# Nanobody substitutions against a Savagea pullulanase

Target, pullulanase from Savagea: MEIQLKEIERIEDPTGILAGVREEVHFVVRFEDEEDELYRADGIGVRLLIHVDEQAILAHFIYETADGAILQYELDEDELQALYEHYAQNK

Starting nanobody, numbered sequentially along the chain: QVQLVESGGGLVQAGGSLRLSCAASGFTFYISITRWYRQAPGKEREWVAAISSSGGSTYYADSVKGRFTISRDNAKNTVYLQMNSLKPEDTAVYYCNVVAWGPDGGYYEYWGQGTQVTVSA

Backbone model:
């Protein structure tokens, strides 16, 4: 899995309801197995919602970079952990 | 609830320009990505452009690259689509679309009502 970090953004909670600081992280991810359902030659988009203080991924979605369509698939725990580690090294 | 209001559509001659706006209000958490779609009569809705919440990443369909520019004004919670060198085939209803994070950690998709763009030969 090739990982490209595109963007990290601190999220401000205008309601004041959510505990802790959140960040949104944008990756482009390319799977190496061309038979993978998530394989795209130019990769797919992944956005993570991170709870900074708990060091946890709260949510994610994946989408087609070509047209912005949200994909109804989820990454597995190993894939999410790899993304988190990449984020943590670059924040 | 998030409400999306598009504006800036109208009638323009080919070669002309229009600037569309998408104003977001009433959202309960954070907008992740804002997109523009369009739908011509008798055709399927097609994606046009997208911009990240920070404005750091922008994306365009091949049919509009070099002619359209998406941008945002964070102070106004508004995303713009600057459309230059308009062609009759750009005639469509243009829709704003937002993906936002919810307070429970989910994500939600919202659509505006659309604004008509008509490009005359």
């Amino acid at each position: 899995m090739e990982i490209q970090l595109k963007e990290i953004e601190r999220i401000e909670d205008p309601t004041g309801i959510l505990a802790g600081v959140r960040e949104e992280v944008h990756f482009v991810v390319r799977f190496e197995d061309e038979e993978d359902e998530l394989y795209r030659a130019d990769g797919i988009g992944v956005r993570l919602l991170i709870h900074v203080d708990e060091q946890a991924i709260l949510a994610h979605f994946i989408y087609e970079t070509a047209d912005g369509a949200i994909l109804q698939y989820e990454l597995d725990e190993d894939e999410l952990q790899a993304l988190y580690e990449h984020y943590a090294q670059n924040k | 609830q998030v409400q999306l209001v598009e504006s800036g559509g109208g009638l323009v001659q080919a070669g002309g320009s229009l600037r569309l706006s998408c104003a977001a209000s009433g959202f309960t958490f954070y907008i992740s990505i804002t997109r523009w779609y369009r739908q011509a009569p008798g055709k399927e809705r097609e994606w046009v452009a997208a911009i990240s919440s920070s404005g750091g990443s922008t994306y365009y369909a091949d049919s509009v690259k070099g002619r359209f520019t998406i941008s945002r004004d964070n102070a106004k919670n508004t995303v713009y689509l600057q459309m230059n060198s308009l062609k009759p085939e750009d005639t469509a209803v243009y829709y704003c679309n937002v993906v936002a994070w919810g307070p429970d950690g989910g994500y939600y998709e919202y659509w505006g009502q659309g604004t008509q763009v008509t490009v005359s030969a």

All structures and effects described here were computed, and none was confirmed by experiment.

## CDR3 and the target's Phe61 surface

The first design combined p.Ile33Leu, p.Pro103Ala and p.Tyr107Phe, and its predicted effect was positive. In CDR1, Leu33 packed against target Arg47, which isoleucine had only grazed. In CDR3, Phe107 kept the tyrosine's contacts with target Phe61 and Ile70, a nonpolar patch that seemed to need no hydroxyl, while position 103 made no lasting contact either way. Binder Tyr59 also gained a hydrogen bond to target Arg47. No substitution could be credited alone, and all three passed into the incumbent, the best design so far.

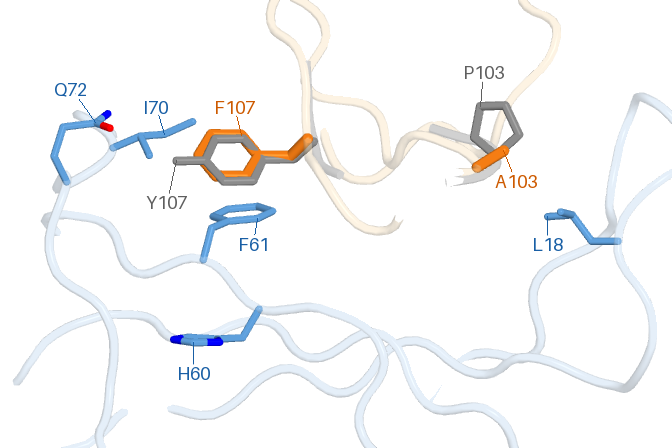
p.Tyr107Phe and p.Pro103Ala with target His60, Phe61 and Ile70; old side chains are gray, new ones orange and target residues blue. Dashes in these pictures mark polar contacts in a single prediction; the text goes by what most predictions agree on, which may be fewer bonds.

Applying p.Ser54Gly, p.Trp101Phe and p.Phe107Leu to that incumbent had a negative predicted effect. Trp101 of CDR3 had lain against target Glu24, Arg47, Leu48, Leu49, Ala59, His60 and Phe61. The smaller phenylalanine lost Arg47, Leu48 and His60, suggesting an underfilled site. Gly54 in CDR2 retained only a backbone hydrogen bond to target Glu9, whereas Leu107 preserved its predecessor's partners. The incumbent stood.

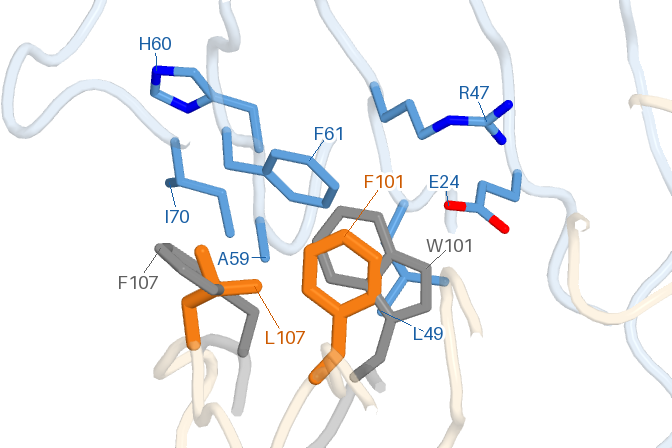
p.Trp101Phe and p.Phe107Leu with target Glu24, Arg47, Leu49, Phe61 and Ile70.

## CDR1 and the target's Ile11–Leu18 loop

For p.Phe27Ile with p.Ser53Lys, the predicted effect was negative. Position 27 in CDR1 lost a faint contact with target Pro14. Lys53 in CDR2 merely brushed target Glu9, forming no salt bridge despite its complementary charge. These marginal changes did not explain why the design fell behind.

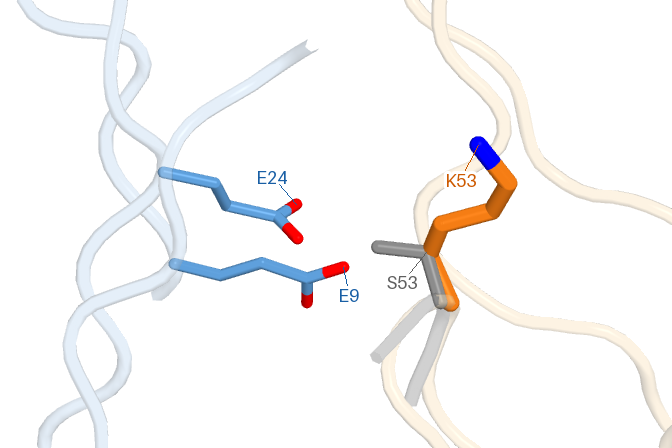
p.Ser53Lys with target Glu9 and Glu24.

Pairing p.Tyr30Ser with p.Gly106Thr produced a strongly negative predicted effect. The ring of binder Tyr30 had spread across target Ile11, Glu12, Asp13, Pro14, Leu18 and Arg22, but serine reached only Ile11. Position 106 in CDR3 had no stable partner before or after, so lost CDR1 packing was the likelier cause.

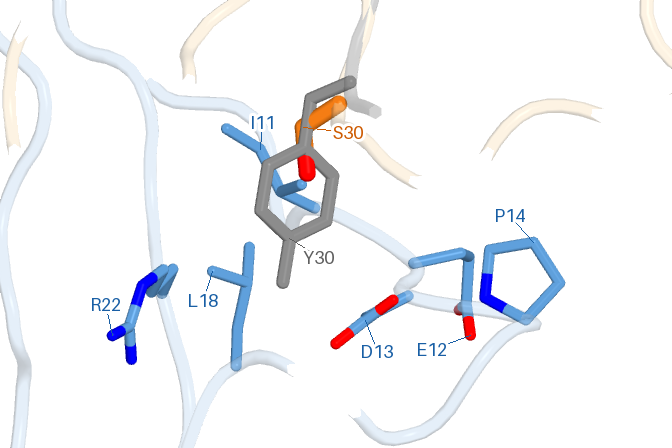
p.Tyr30Ser with the target's Ile11–Leu18 loop and Arg22.

Next came p.Tyr30His, p.Ser32Asp and p.Phe107Ala, with a strongly negative predicted effect. No reliable binding mode emerged, leaving the new contacts unknown. Binder Ser32 had hydrogen-bonded to target Glu24 and packed against Phe61, so aspartate there could have repelled the glutamate. The smaller residues at 30 and 107 may also have sacrificed packing.

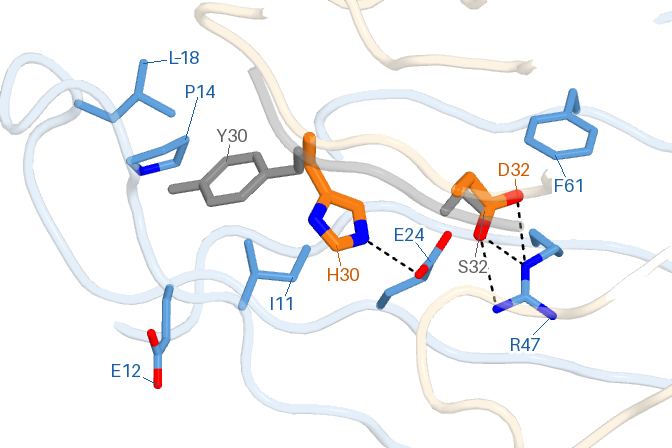
p.Tyr30His and p.Ser32Asp with target Ile11, Leu18, Glu24 and Phe61.

The predicted effect of p.Ser32Leu plus p.Gly105Asp was strongly negative, and the nanobody again could not be placed with confidence. Leucine lacked the hydroxyl that had engaged target Glu24. In CDR3, aspartate put bulk and charge where glycine had skimmed nonpolar target Leu58 and Ala59. Either could have disrupted the fit.

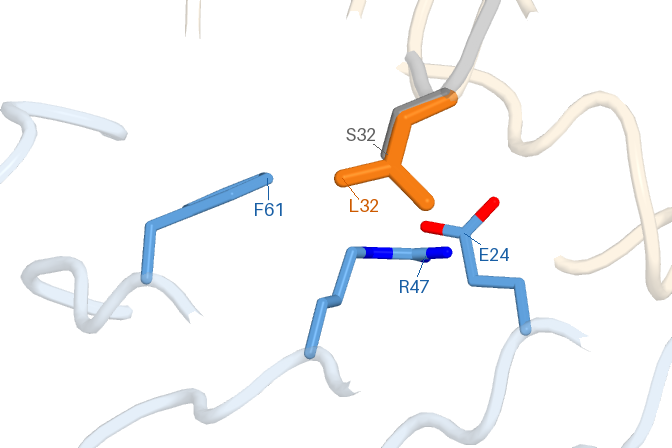
p.Ser32Leu, laid onto the earlier design's pose, with target Glu24, Arg47 and Phe61.

## CDR1 and CDR2 beside the target's Glu7 and Glu9

A design carrying p.Thr28Tyr and p.Ser52Asp had a negative predicted effect. Tyr28 lost the threonine's light contacts with target Pro14 and Thr15. Where serine had been peripheral, Asp52 formed a salt bridge with target Arg47 but also approached the like-charged Glu7. Hydrogen bonds from binder Ser54 to target Glu9 and binder Ser57 to target Glu7 disappeared. Although binder Tyr30 and Leu33 gained contacts, the disturbance to CDR2 apparently outweighed the benefits.

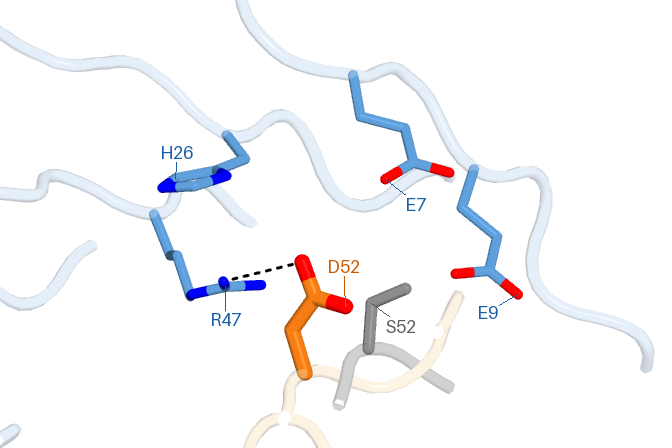
p.Ser52Asp with target Glu7, Glu9, His26 and Arg47.

With p.Phe29Met and p.Asp104Pro, the predicted effect was positive. Position 29 in CDR1 still only grazed target Pro14, and position 104 in CDR3 remained without a steady partner. Binder Ser57 gained a hydrogen bond to target Glu9. Proline may have stiffened the loop, or removing an acid may have suited this acidic target, but the direct contacts offered no explanation. Both substitutions joined the incumbent.

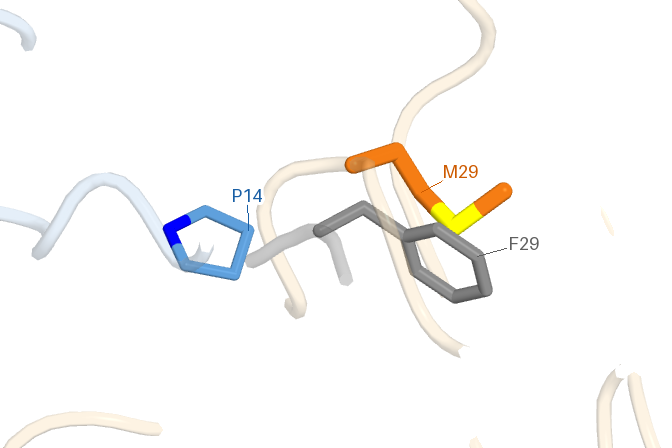
p.Phe29Met with target Pro14.

Introducing p.Phe27Met and p.Tyr30Arg gave a strongly negative predicted effect. Met27 lost the glancing contact with target Pro14. Arg30 kept only target Ile11 from the tyrosine's broad footprint and brought its positive charge near target Arg22. Binder Ser57 and Tyr59 also lost hydrogen bonds to target Glu9 and Glu7, respectively. As with serine at position 30, reduced loop coverage was a plausible cause.

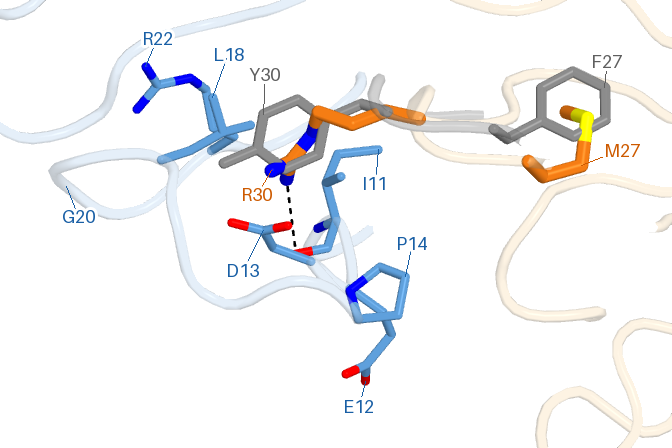
p.Tyr30Arg and p.Phe27Met with target Ile11, Pro14, Leu18 and Arg22.

Together, p.Ser32Leu and p.Ser54Tyr had a negative predicted effect. The nanobody docked differently, with its Leu32 against target Leu18 and its Tyr54 against target His51, Glu54, Ala56 and Leu58. The serines' hydrogen bonds to target Glu24 and Glu9 were gone, suggesting that the original arrangement accommodated small polar residues more readily.

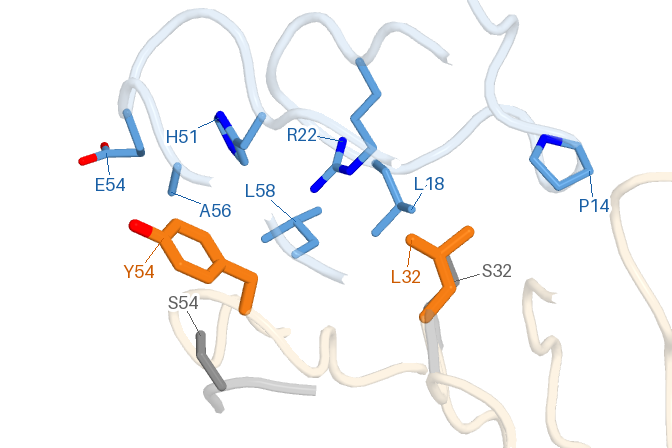
p.Ser54Tyr and p.Ser32Leu, with the old binder laid onto the new pose, beside target Leu18, His51, Glu54 and Leu58.

## CDR2 and CDR3 across the target's strands

The combination of p.Tyr59Phe and p.Gly106Ser was negative in its predicted effect. Phe59 in CDR2 still packed against target His26 but, lacking a hydroxyl, gave up hydrogen bonds to Glu7 and Arg47. Binder Ser57 also lost its hydrogen bond to target Glu9. Ser106, like glycine, scarcely met target Ala59, pointing to the weakened polar network as the cost.

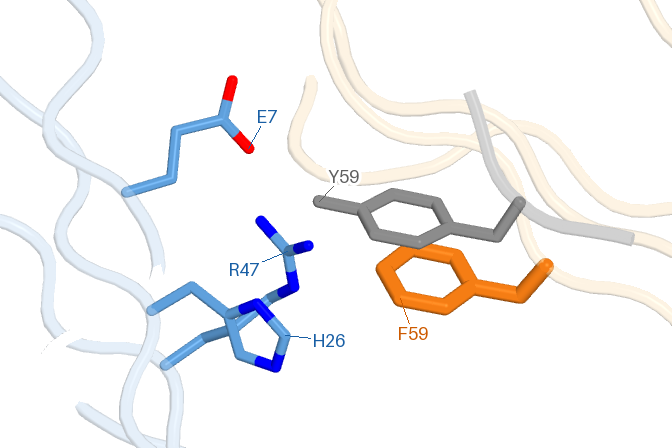
p.Tyr59Phe with target Glu7, His26 and Arg47.

Combining p.Ser53Gly with p.Gly106Thr yielded a positive predicted effect. Gly53 shed a faint contact with target Ile11, and Thr106 stayed at the fringe of target Ala59, so direct contacts did not account for the gain. Both substitutions entered the incumbent. Threonine's success here strengthened the inference that p.Tyr30Ser had caused the earlier pair's decline.

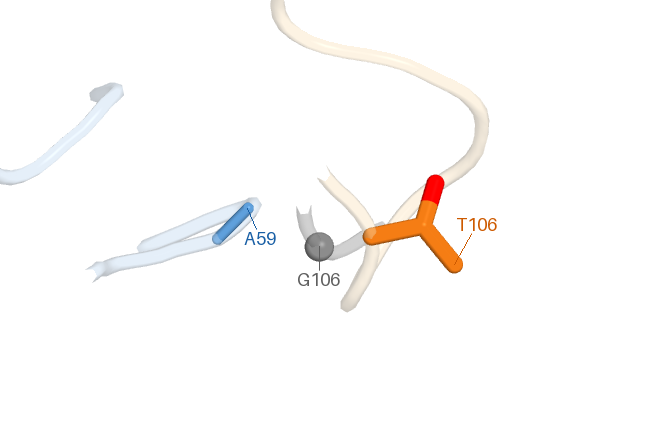
p.Gly106Thr with target Ala59.

For p.Ser32Tyr, p.Gly105Leu and p.Phe107Leu, the predicted effect was strongly negative, with no dependable placement of the nanobody. In the incumbent, Gly105 formed a backbone-to-backbone hydrogen bond with target Leu58, a close approach that leucine might have hindered. Tyrosine may have crowded the serine's site beside target Glu24, and Leu107 offered no ring to target Phe61 and Ile70. Their contributions could not be separated.

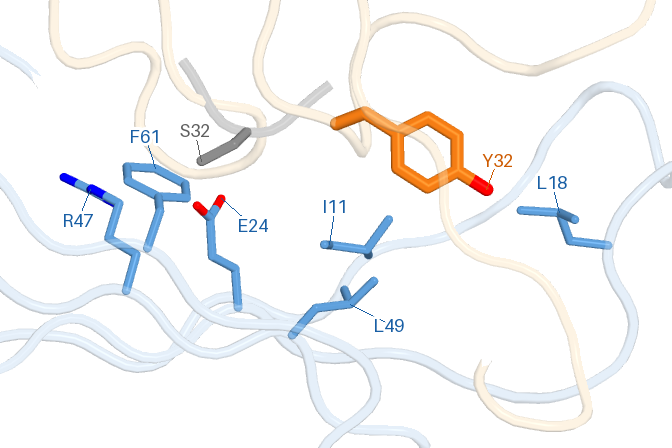
p.Ser32Tyr with target Glu24, Arg47, Leu49 and Phe61.

Making p.Ser54Leu alongside p.Tyr59Phe had a strongly negative predicted effect. Leu54 reached target Glu9 through a backbone hydrogen bond instead of a hydroxyl. Phe59 kept its packing against target His26 but lost the hydrogen bonds to Glu7, His26 and Arg47. Binder Ser57 switched its hydrogen bonding from target Glu9 to Glu7. Nonpolar side chains seemed poorly matched to this charged surface.

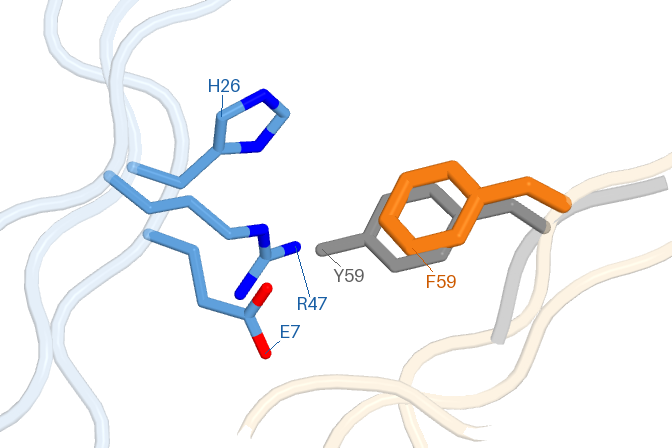
p.Tyr59Phe with target Glu7, His26 and Arg47.

A strongly negative predicted effect followed p.Phe27Met, p.Leu33Pro and p.Tyr59Ala. Ala59 of the binder lost all of the tyrosine's contacts, Pro33 packed against target Phe61 rather than Arg47, and position 27 remained unengaged. Binder Ser32 also let go of target Glu24 and Phe61, perhaps because the adjacent proline altered the backbone. New contacts elsewhere did not compensate.

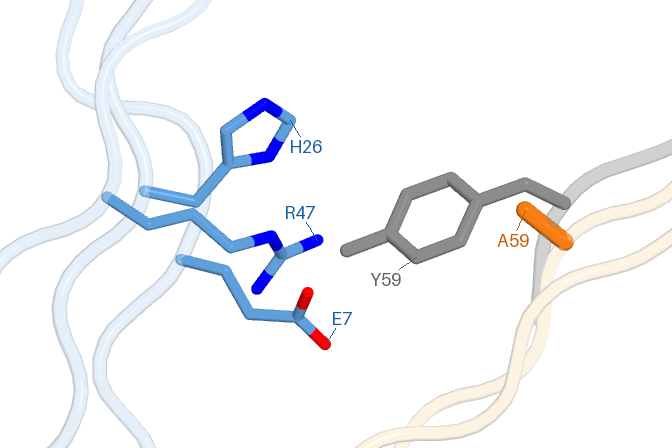
p.Tyr59Ala with target Glu7, His26 and Arg47.

The design with p.Gly56Ala, p.Ser57His and p.Trp101Asn had a strongly negative predicted effect and no trustworthy binding mode. In CDR2, Gly56 had brushed target Glu9 and Ser57 had hydrogen-bonded to it, so larger residues may have fitted poorly. Asparagine was probably too small to replace the extensive packing of Trp101, whose ring had also hydrogen-bonded to target Glu24.

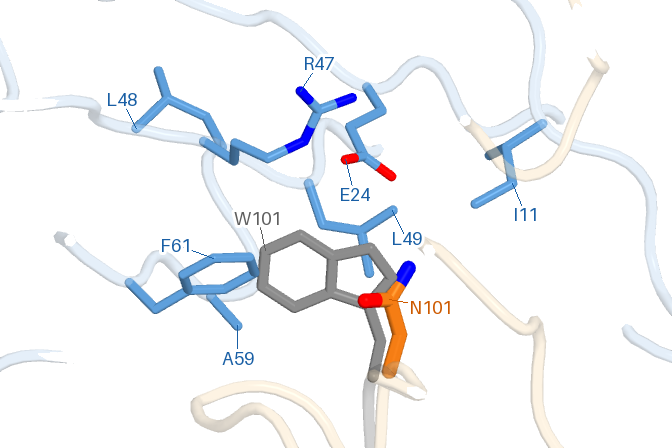
p.Trp101Asn, laid onto the earlier design's pose, with target Glu24, Arg47, Leu49 and Phe61.

## The whole interface

The best design overall carried p.Phe29Met, p.Ile33Leu, p.Ser53Gly, p.Pro103Ala, p.Asp104Pro, p.Gly106Thr and p.Tyr107Phe. Its predicted effect relative to the start was strongly positive, and its interface was modelled with confidence.

Final nanobody: QVQLVESGGGLVQAGGSLRLSCAASGFTMYISLTRWYRQAPGKEREWVAAISGSGGSTYYADSVKGRFTISRDNAKNTVYLQMNSLKPEDTAVYYCNVVAWGAPGTFYEYWGQGTQVTVSA

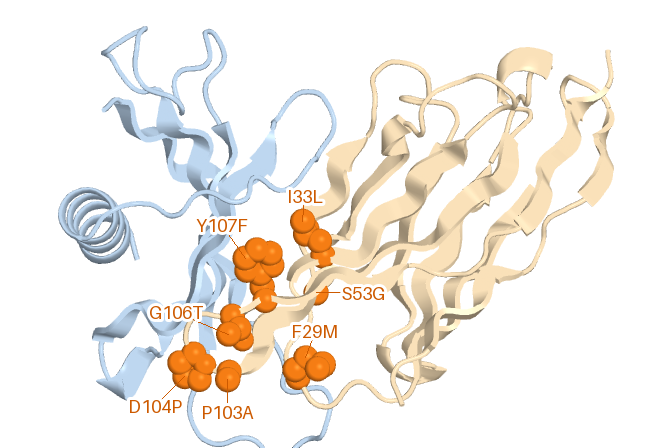
The final complex, with the target pale blue, the binder pale orange and side chains differing from the start as orange spheres.

The predictions favored large aromatic side chains at the main packing sites: binder Tyr30 across the target's Ile11–Leu18 loop, Trp101 among target Glu24, Leu49 and Phe61, and Phe107 beside Val99 on target Phe61 and Ile70. Binder Leu33 added packing against target Arg47.

At charged sites they favored neutral hydroxyls: binder Ser32 for target Glu24, Ser52, Ser54 and Ser57 for Glu9, and Tyr59 for Glu7, His26 and Arg47. Binder Arg35, Tyr37 and Gly105 hydrogen-bonded to the target backbone at Gly68, Asp67 and Leu58, respectively.

Since substitutions always came in groups, single-position preferences remained inferences. The predictions argued against shrinking the aromatic anchors, removing those hydroxyls, enlarging binder Ser32 or Gly105, and placing like charges near target Glu7, Arg22 or Glu24. The gains came with these anchors preserved and with changes mostly at the margins.